# Design review: a minibinder for a mycobacterial EthD domain-containing protein

The target was an EthD domain-containing protein from Mycobacterium.

Target sequence: MPHAIMLAFTQPTSPESEEAFNDWYSNKHIRDLVTIPGVIAATRYEIAHDVETLPGVGGPEQKYLAIYEIEGETDADLESFAETLRNALTDGTADISVHLDMTRLGASLCLPLTERLERAATTETSPA

Starting binder sequence: KKKKKKKKKKKKKKKEKQLKKILKRLKKVLEILKDMGDPNDPNAKFWRDMAIYIAKQLFKRAPKDSPIYKRAMELYKKIKNQ

Here is the predicted structure of the unmutated complex.
């Protein structure tokens, strides 16, 4: 089974703060979060809002997404991770920039429902 | 006896160092609030709530007669008077 994940949808407080926001997030925040117990890996993305996926289908409002792979197999494990994250923010292990717009922050913890399905792994079988 | 007292002193010093880190974090959050300028900014509510949360962590962990507890209470009262 793939790892559980945390999704963090974010954006800066203003266009003027965007450079500082991205510098902080990419060069400090994500690195601090990877040191937190239970975090396996992290990748940051810019959401491509100018690219329409399907006609009339919208996406999240935020400009950026961070995906954290985390240890955990149950809701209780995710609750334990969330407490660990809050402790890290409380004791200064990780910070939150004033440039992060907290009014539009989205954060979710997710469990995997399937194995990782690769294109090559689904080839048709030969008849016996 | 002496080994047990030394171990207890080391544990107390480590806990005090952790509490000082939390207090420093609280002070930093309060500086952010001062620098925002607009108390009605929706983001100010978040930072205020975070400061209250951190102060409550100090109340739970620090001895009530300690300087850290007293300082946290002082800062907490300032948050509530805003």
């Amino acid at each position: 089974m793939p790892h559980a994940i945390m999704l963090a949808f974010t954006q800066p407080t203003s266009p003027e703060s965007e450079e500082a926001f991205n510098d902080w997030y990419s060069n400090k925040h994500i690195r601090d979060l990877v040191t937190i117990p239970g975090v396996i890996a992290a990748t940051r993305y810019e959401i491509a809002h100018d690219v329409e996926t399907l006609p009339g289908v919208g996406g999240p409002e935020q400009k950026y997404l961070a995906i954290y792979e985390i240890e955990g197999e149950t809701d209780a494990d995710l609750e334990s991770f969330a407490e660990t994250l809050r402790n890290a923010l409380t004791d200064g292990t990780a910070d939150i920039s004033v440039h992060l717009d907290m009014t539009r922050l989205g954060a979710s913890l997710c469990l995997p429902l399937t194995e990782r399905l690769e294109r090559a792994a689904t080839t048709e079988t030969s008849p016996a | 006896k002496k080994k047990k007292k030394k171990k207890k002193k080391k544990k107390k010093k480590k806990k005090e160092k952790q509490l000082k880190k939390i207090l420093k974090r609280l002070k930093k959050v309060l500086e952010i609030l001062k620098d925002m300028g607009d108390p009605n900014d929706p983001n100010a509510k978040f930072w205020r709530d975070m400061a209250i949360y951190i102060a409550k962590q100090l109340f739970k962990r620090a001895p009530k007669d300690s300087p850290i507890y007293k300082r946290a209470m002082e800062l907490y009262k300032k948050i509530k008077n805003q």

Every structure and binding effect described here was predicted by computation, and none was measured.

## Round 1: M36F/F46W

Versus the starting design, M36F/F46W was predicted to bind about equally well. The edits put an aromatic ring on binder helix 1 and enlarged one on helix 2, but neither sequence could be placed reliably on the target. The starting design remained the template, the running best on which new edits were made.

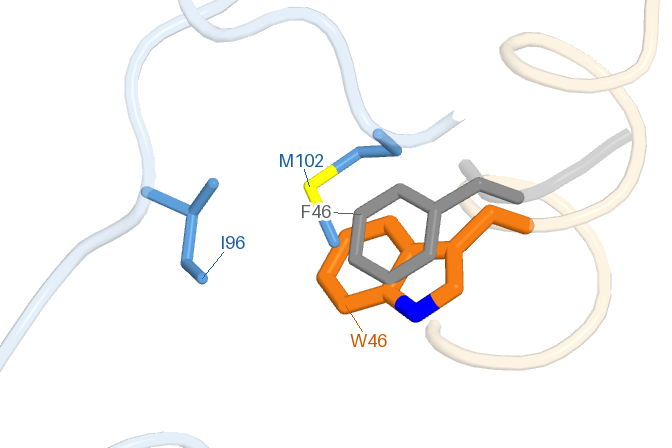
F46W near target Ile96 and Met102, with the old side chain in gray, the new one in orange and target residues in blue. In every panel, a dashed line is a polar contact in that particular model; a bond that most other predictions lack is treated as absent in the text.

## Round 2: R25E/N43Q/F46W

When R25E/N43Q/F46W went into the binder, predicted affinity for the target fell. The edits reversed a charge on helix 1, and on helix 2 lengthened an amide side chain and enlarged a ring. With no dependable binding geometry before or after, contacts could not explain the decline. The template was kept.

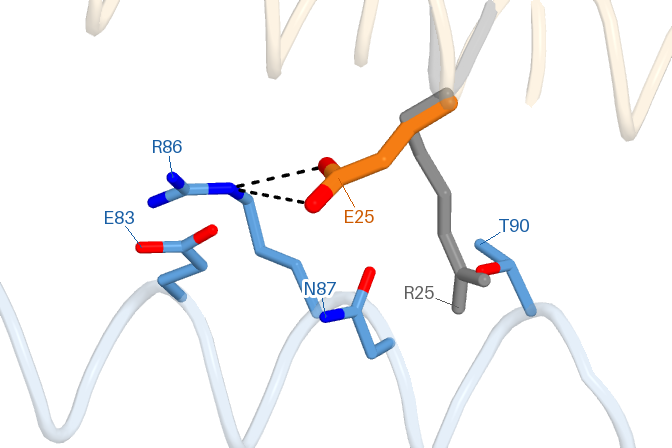
R25E near target Glu83, Arg86, Asn87 and Thr90, with the old binder laid onto the new pose.

## Round 3: K1N/N43Q

Following K1N/N43Q, computed affinity increased over the template, and the binder took up a well-defined position on the target. Binder Gln43, on helix 2, lay against target Asp101 and hydrogen-bonded to it and to the backbone of Met102. Binder Asn1, at the chain's tip, made no lasting contact.

Glutamine is one methylene longer than asparagine, which may have brought its amide within reach of this target loop. The edits were not separated, however, and N43Q had not rescued the combination in round 2. Both were carried forward in the new template.

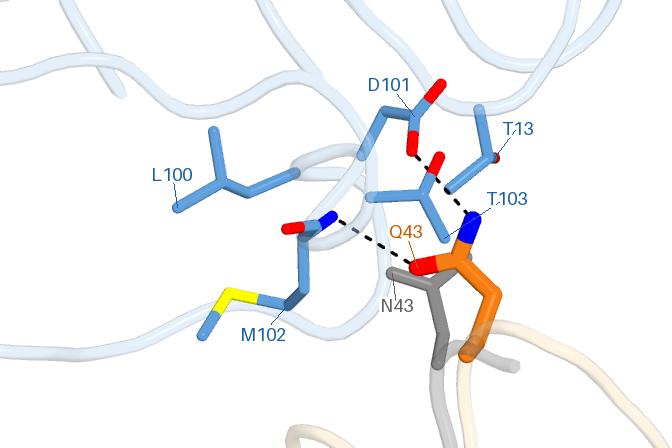
N43Q beside target Thr13, Leu100, Asp101, Met102 and Thr103.

## Round 4: R25P/Q43M/F46W

After R25P/Q43M/F46W, the binder was expected to bind far more loosely. In the template, binder Arg25 hydrogen-bonded to the backbone of target Leu89 and Ala94, rested against Thr90 and Ile96, and formed a salt bridge with Asp95. Binder Phe46 lay against target Met102 and Thr103.

The variant had no reliable placement. Proline could not supply arginine's hydrogen bonds and may have distorted helix 1, while methionine lacked the amide through which binder Gln43 held the target loop. Either loss could have contributed, and the edits were dropped.

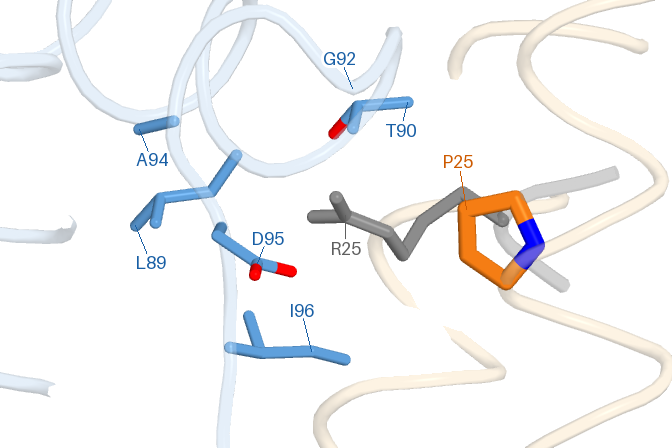
R25P near target Leu89, Thr90, Ala94, Asp95 and Ile96, with the variant laid onto the template's pose.

## Round 5: R25F/F46L

Modelled binding deteriorated after R25F/F46L, and the binder's position became uncertain. Phenylalanine at binder position 25 had no means of keeping the salt bridge to target Asp95 or the bonds to the target backbone. Leucine at 46 offered target Met102 and Thr103 a smaller, branched surface in place of a flat ring. The cost could not be divided between the edits, and the template stood.

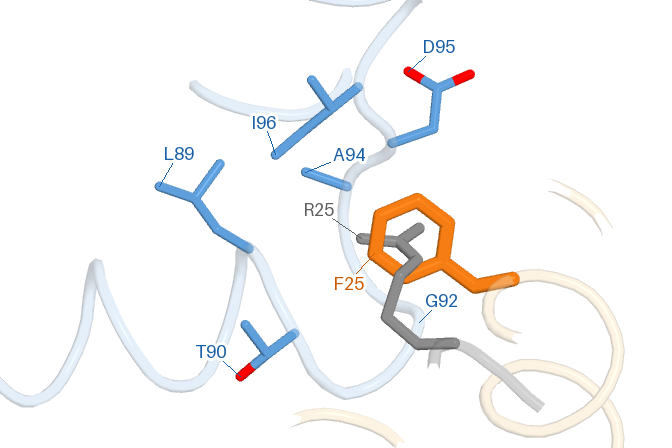
R25F beside target Leu89, Thr90, Gly92, Ala94, Asp95 and Ile96.

## Round 6: Q43E/R61Y

Relative to the template, Q43E/R61Y was predicted to be highly detrimental to binding. Both edits replaced hydrogen-bonding residues on binder helix 2: Gln43 had engaged target Asp101 and Met102, and Arg61 had engaged target Asn87.

No trustworthy complex emerged for the variant. Glutamate would have removed a hydrogen-bond donor and set a negative charge beside target Asp101, a plausible source of repulsion. Tyrosine may also have been too rigid to reproduce arginine's bond. Neither edit was kept.

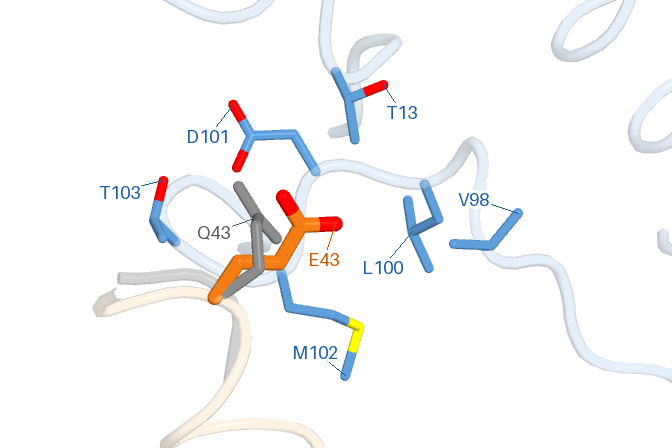
Q43E near target Thr13, Asp101 and Met102, with the variant laid onto the template's pose.

## Round 7: M50V/Y53W

Against the template, M50V/Y53W was predicted to bind worse. Binder Met50 had only grazed target Ile96 and Met102, while binder Tyr53 had leaned on target Arg86. The variant's contacts could not be assigned with confidence. Valine, short and branched close to the backbone, may have lost reach and weakened helix 2, and tryptophan may have fitted poorly beside Arg86. The template was unchanged.

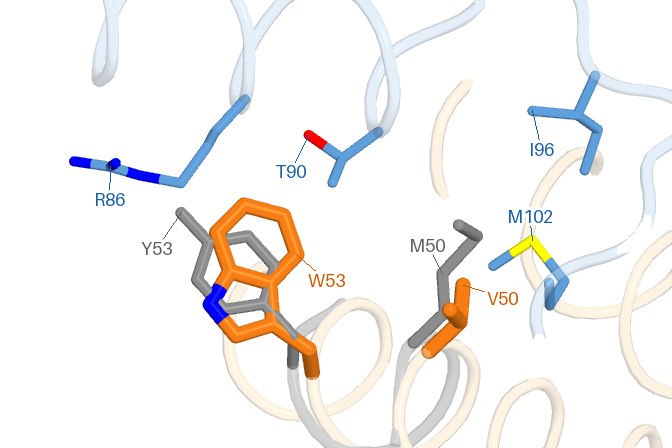
Y53W and M50V with target Arg86, Thr90, Ile96 and Met102.

## Round 8: F46Y/I54L

With F46Y/I54L in the binder, computed affinity fell sharply. The template had set binder Phe46 against target Met102 and Thr103, and binder Ile54 against target Thr90, whereas the variant found no settled position. Tyrosine added a hydroxyl that may have been costly to bury, and leucine moved a branch point that may have mattered for the fit to Thr90. Both edits, although chemically conservative, were discarded.

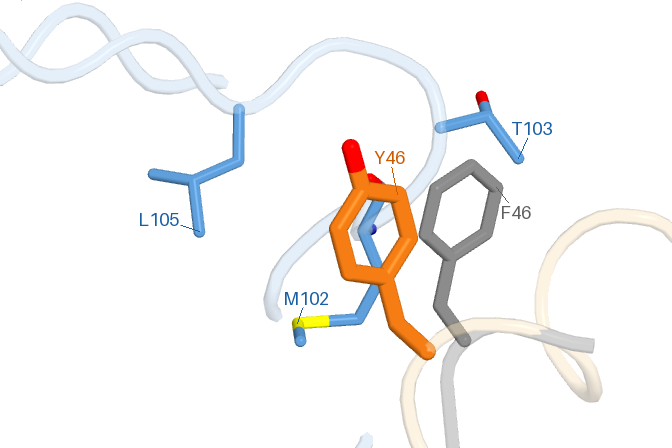
F46Y near target Met102, Thr103 and Leu105, with the variant laid onto the template's pose.

## Round 9: R25M/F46W

With the template as reference, predicted affinity decreased greatly following R25M/F46W. The binder again lacked a dependable placement. Methionine kept much of the length of binder Arg25 but none of the polar groups that had engaged target Asp95 and the nearby backbone, suggesting that length alone was insufficient. The larger ring at binder position 46 could not be judged separately, and the pair was set aside.

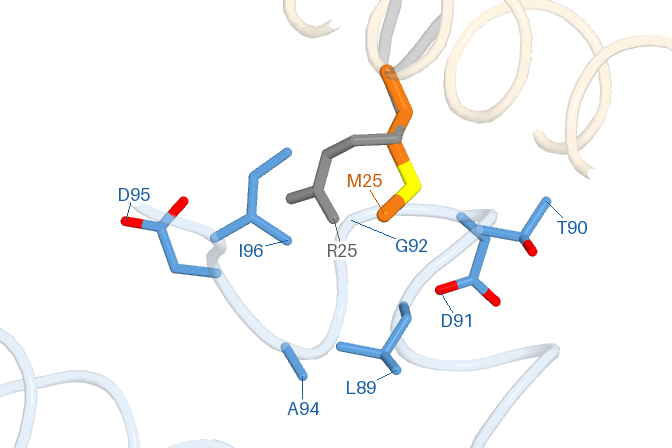
R25M near target Leu89, Thr90, Ala94 and Asp95, with the variant laid onto the template's pose.

## Round 10: P42V/I54T

After P42V/I54T, the binder was predicted to hold the target much more loosely. Binder Pro42 had only brushed target Thr103, and binder Ile54 had rested on target Thr90. The variant's geometry was too uncertain to read. Threonine kept isoleucine's branching but was smaller and more polar, so it may have covered Thr90 less well. Removing proline may also have altered the start of helix 2. The template was retained.

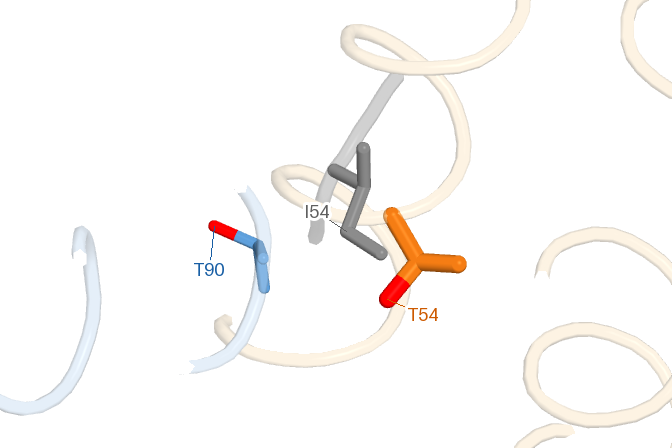
I54T beside target Thr90.

## Round 11: K34E/F46W

Predicted binding improved after K34E/F46W. Where binder Phe46 had contacted target Met102 and Thr103, Trp46 lay against Ile96 and Met102, and binder Met50 gained a contact with target Leu89. The broader indole ring plausibly spanned the nonpolar Ile96 and Met102 side chains better.

Binder position 34 had no persistent target contact as lysine or glutamate, though the charge reversal could have helped the lysine-rich helix 1 indirectly. F46W had also appeared in round 9 on the same template, which pointed toward R25M as the liability there. K34E/F46W joined the template.

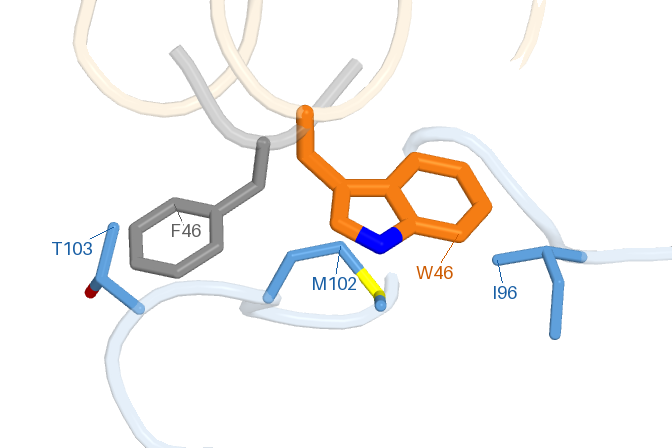
F46W with target Ile96, Met102 and Thr103.

## Round 12: W46F/Y53N

W46F/Y53N was computed to be detrimental to binding relative to the template, and it left the binder without a clear position. The reversion shrank the ring that had met target Ile96 and Met102, while asparagine removed the ring that binder Tyr53 had laid against target Arg86. The result was consistent with a preference for tryptophan at 46 but did not isolate it. Neither edit was adopted.

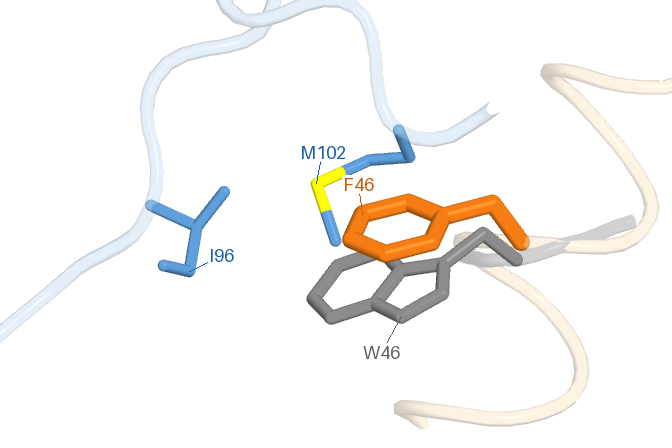
W46F near target Ile96 and Met102, with the variant laid onto the template's pose.

## Round 13: K10E/R25N/M50F

Versus the template, K10E/R25N/M50F was predicted to bind far better. In that template, binder Arg25 had touched target Thr90, Gly92 and Asp95 and hydrogen-bonded to the backbone of Gly92 and Ala94. Asn25 instead bonded to the backbone of target Leu89 and Thr90 and nestled against Asp91 and Gly92. Its short amide seemed well suited to the end of this target helix, where it could donate hydrogen bonds, unlike the glutamate, proline, phenylalanine and methionine side chains tried earlier.

Binder Phe50 kept methionine's contact with target Leu89, perhaps covering it more firmly with a rigid ring. Binder Glu10 had no steady partner on the target. Elsewhere, binder Lys21 gained contact with target Asp91 and a hydrogen bond to Thr93, while binder Tyr53 let go of target Arg86. No single edit could be credited, and all three entered the template.

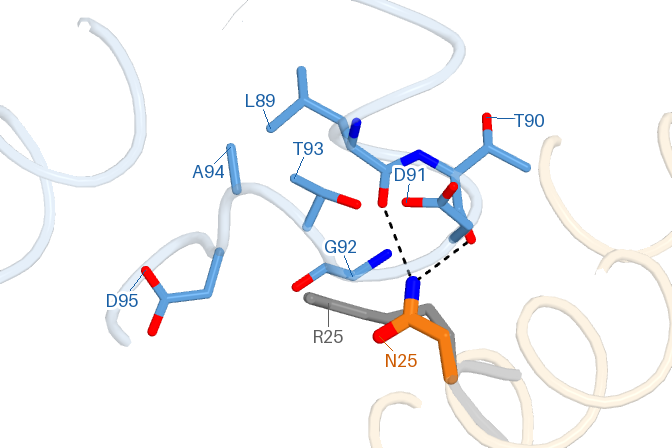
R25N beside the target stretch from Leu89 to Asp95.

## Round 14: Q18T/I54L

When Q18T/I54L was introduced, modelled affinity fell steeply. Binder Gln18 had lightly touched target Asp91, and binder Ile54 had sat against target Thr90, but neither replacement maintained a contact. The binder shifted, so that its Lys21 lost the hydrogen bond to target Thr93 and its Asn25 no longer rested against Asp91 and Gly92.

As in round 8, I54L accompanied a large decline, suggesting that isoleucine's shape mattered, although a second edit was present each time. The template stayed as it was.

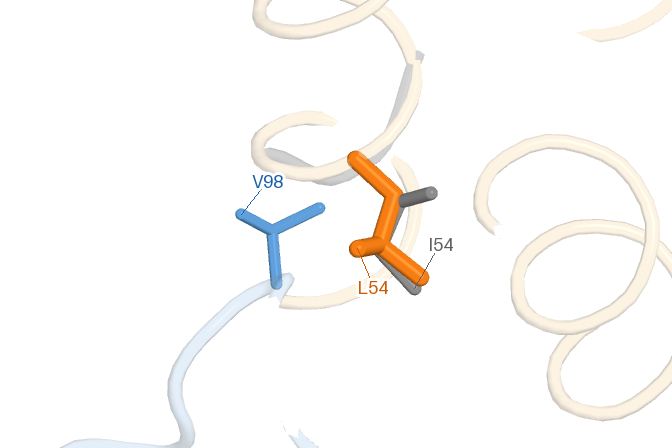
I54L with target Val98, with the old binder laid onto the new pose.

## Round 15: K14L/S66T

Following K14L/S66T, predicted affinity was maintained at about the template's level. Binder position 14, on helix 1, and position 66, in a loop, made no sustained contact with the target before or after, which probably explained the lack of effect. The edits were not carried forward.

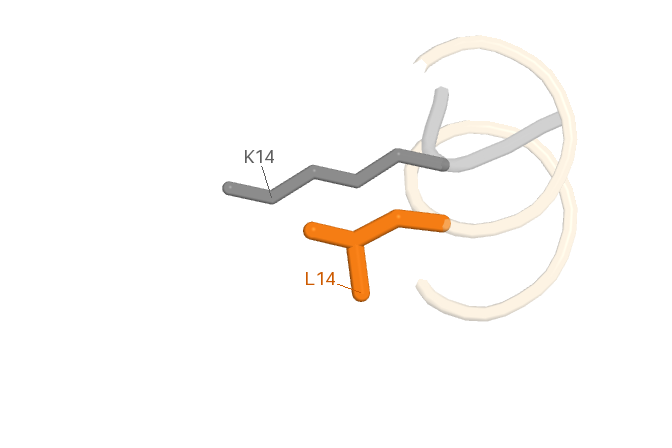
K14L, with no target residue close enough to be drawn.

## Round 16: K11R/K12R/L30I

After K11R/K12R/L30I, the binder was expected to bind much as before. None of these helix 1 positions engaged the target steadily in either design, and the edits preserved positive charge at 11 and 12 and a nonpolar side chain at 30. The template was kept.

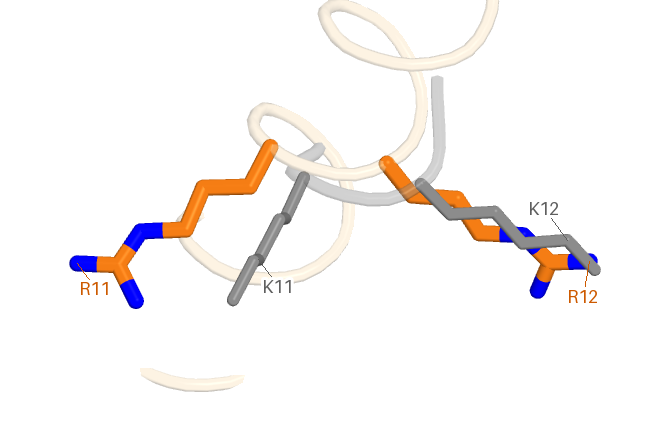
K11R and K12R, with no target residue near enough to be drawn.

## The best design and what the predictions favored

The best design was the template from round 13, which carried K1N/K10E/R25N/K34E/N43Q/F46W/M50F. It was predicted to bind far better than the starting design, with a confidently modelled interface.

Final binder sequence: NKKKKKKKKEKKKKKEKQLKKILKNLKKVLEILEDMGDPNDPQAKWWRDFAIYIAKQLFKRAPKDSPIYKRAMELYKKIKNQ

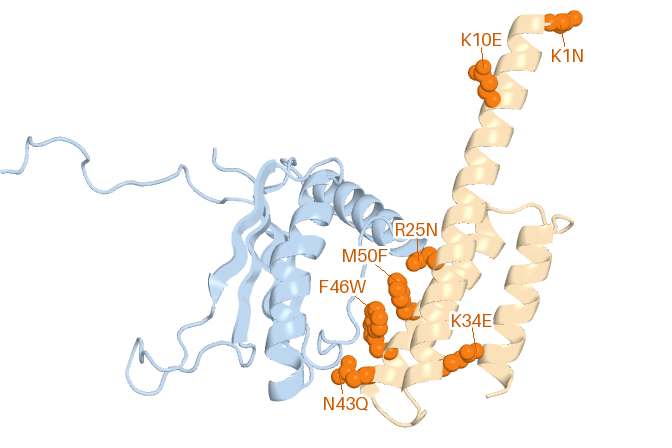
The whole final complex, with the target in pale blue, the binder in pale orange and side chains that differ from the start as orange spheres.

The predictions favored neutral amides facing the target's backbone. Binder Asn25 bonded to target Leu89 and Thr90, and binder Gln43 bonded to Met102 as well as to Asp101. Long basic side chains added hydrogen bonds, from binder Lys21 to target Thr93 and from binder Arg61 to target Asn87.

They also favored large aromatic rings over the target's nonpolar residues: binder Trp46 on Ile96 and Met102, Trp47 on Ile96 through Val98, and Phe50 on Leu89. Binder Ile22, Ile54 and Gln57 gathered around target Thr90, and binder Ile32 met target Val98. Binder positions 21, 22, 32, 47 and 57 were never varied, and all edits came in groups, so these preferences remained inferences.

The predictions argued against side chains unable to donate a hydrogen bond at binder positions 25 and 43, leucine or tyrosine at 46, and leucine or threonine at 54. Valine at 50, tryptophan or asparagine at 53 and tyrosine at 61 each appeared in just one unfavorable pair, making them weaker warnings. Rounds confined to positions outside the interface left predicted binding about the same.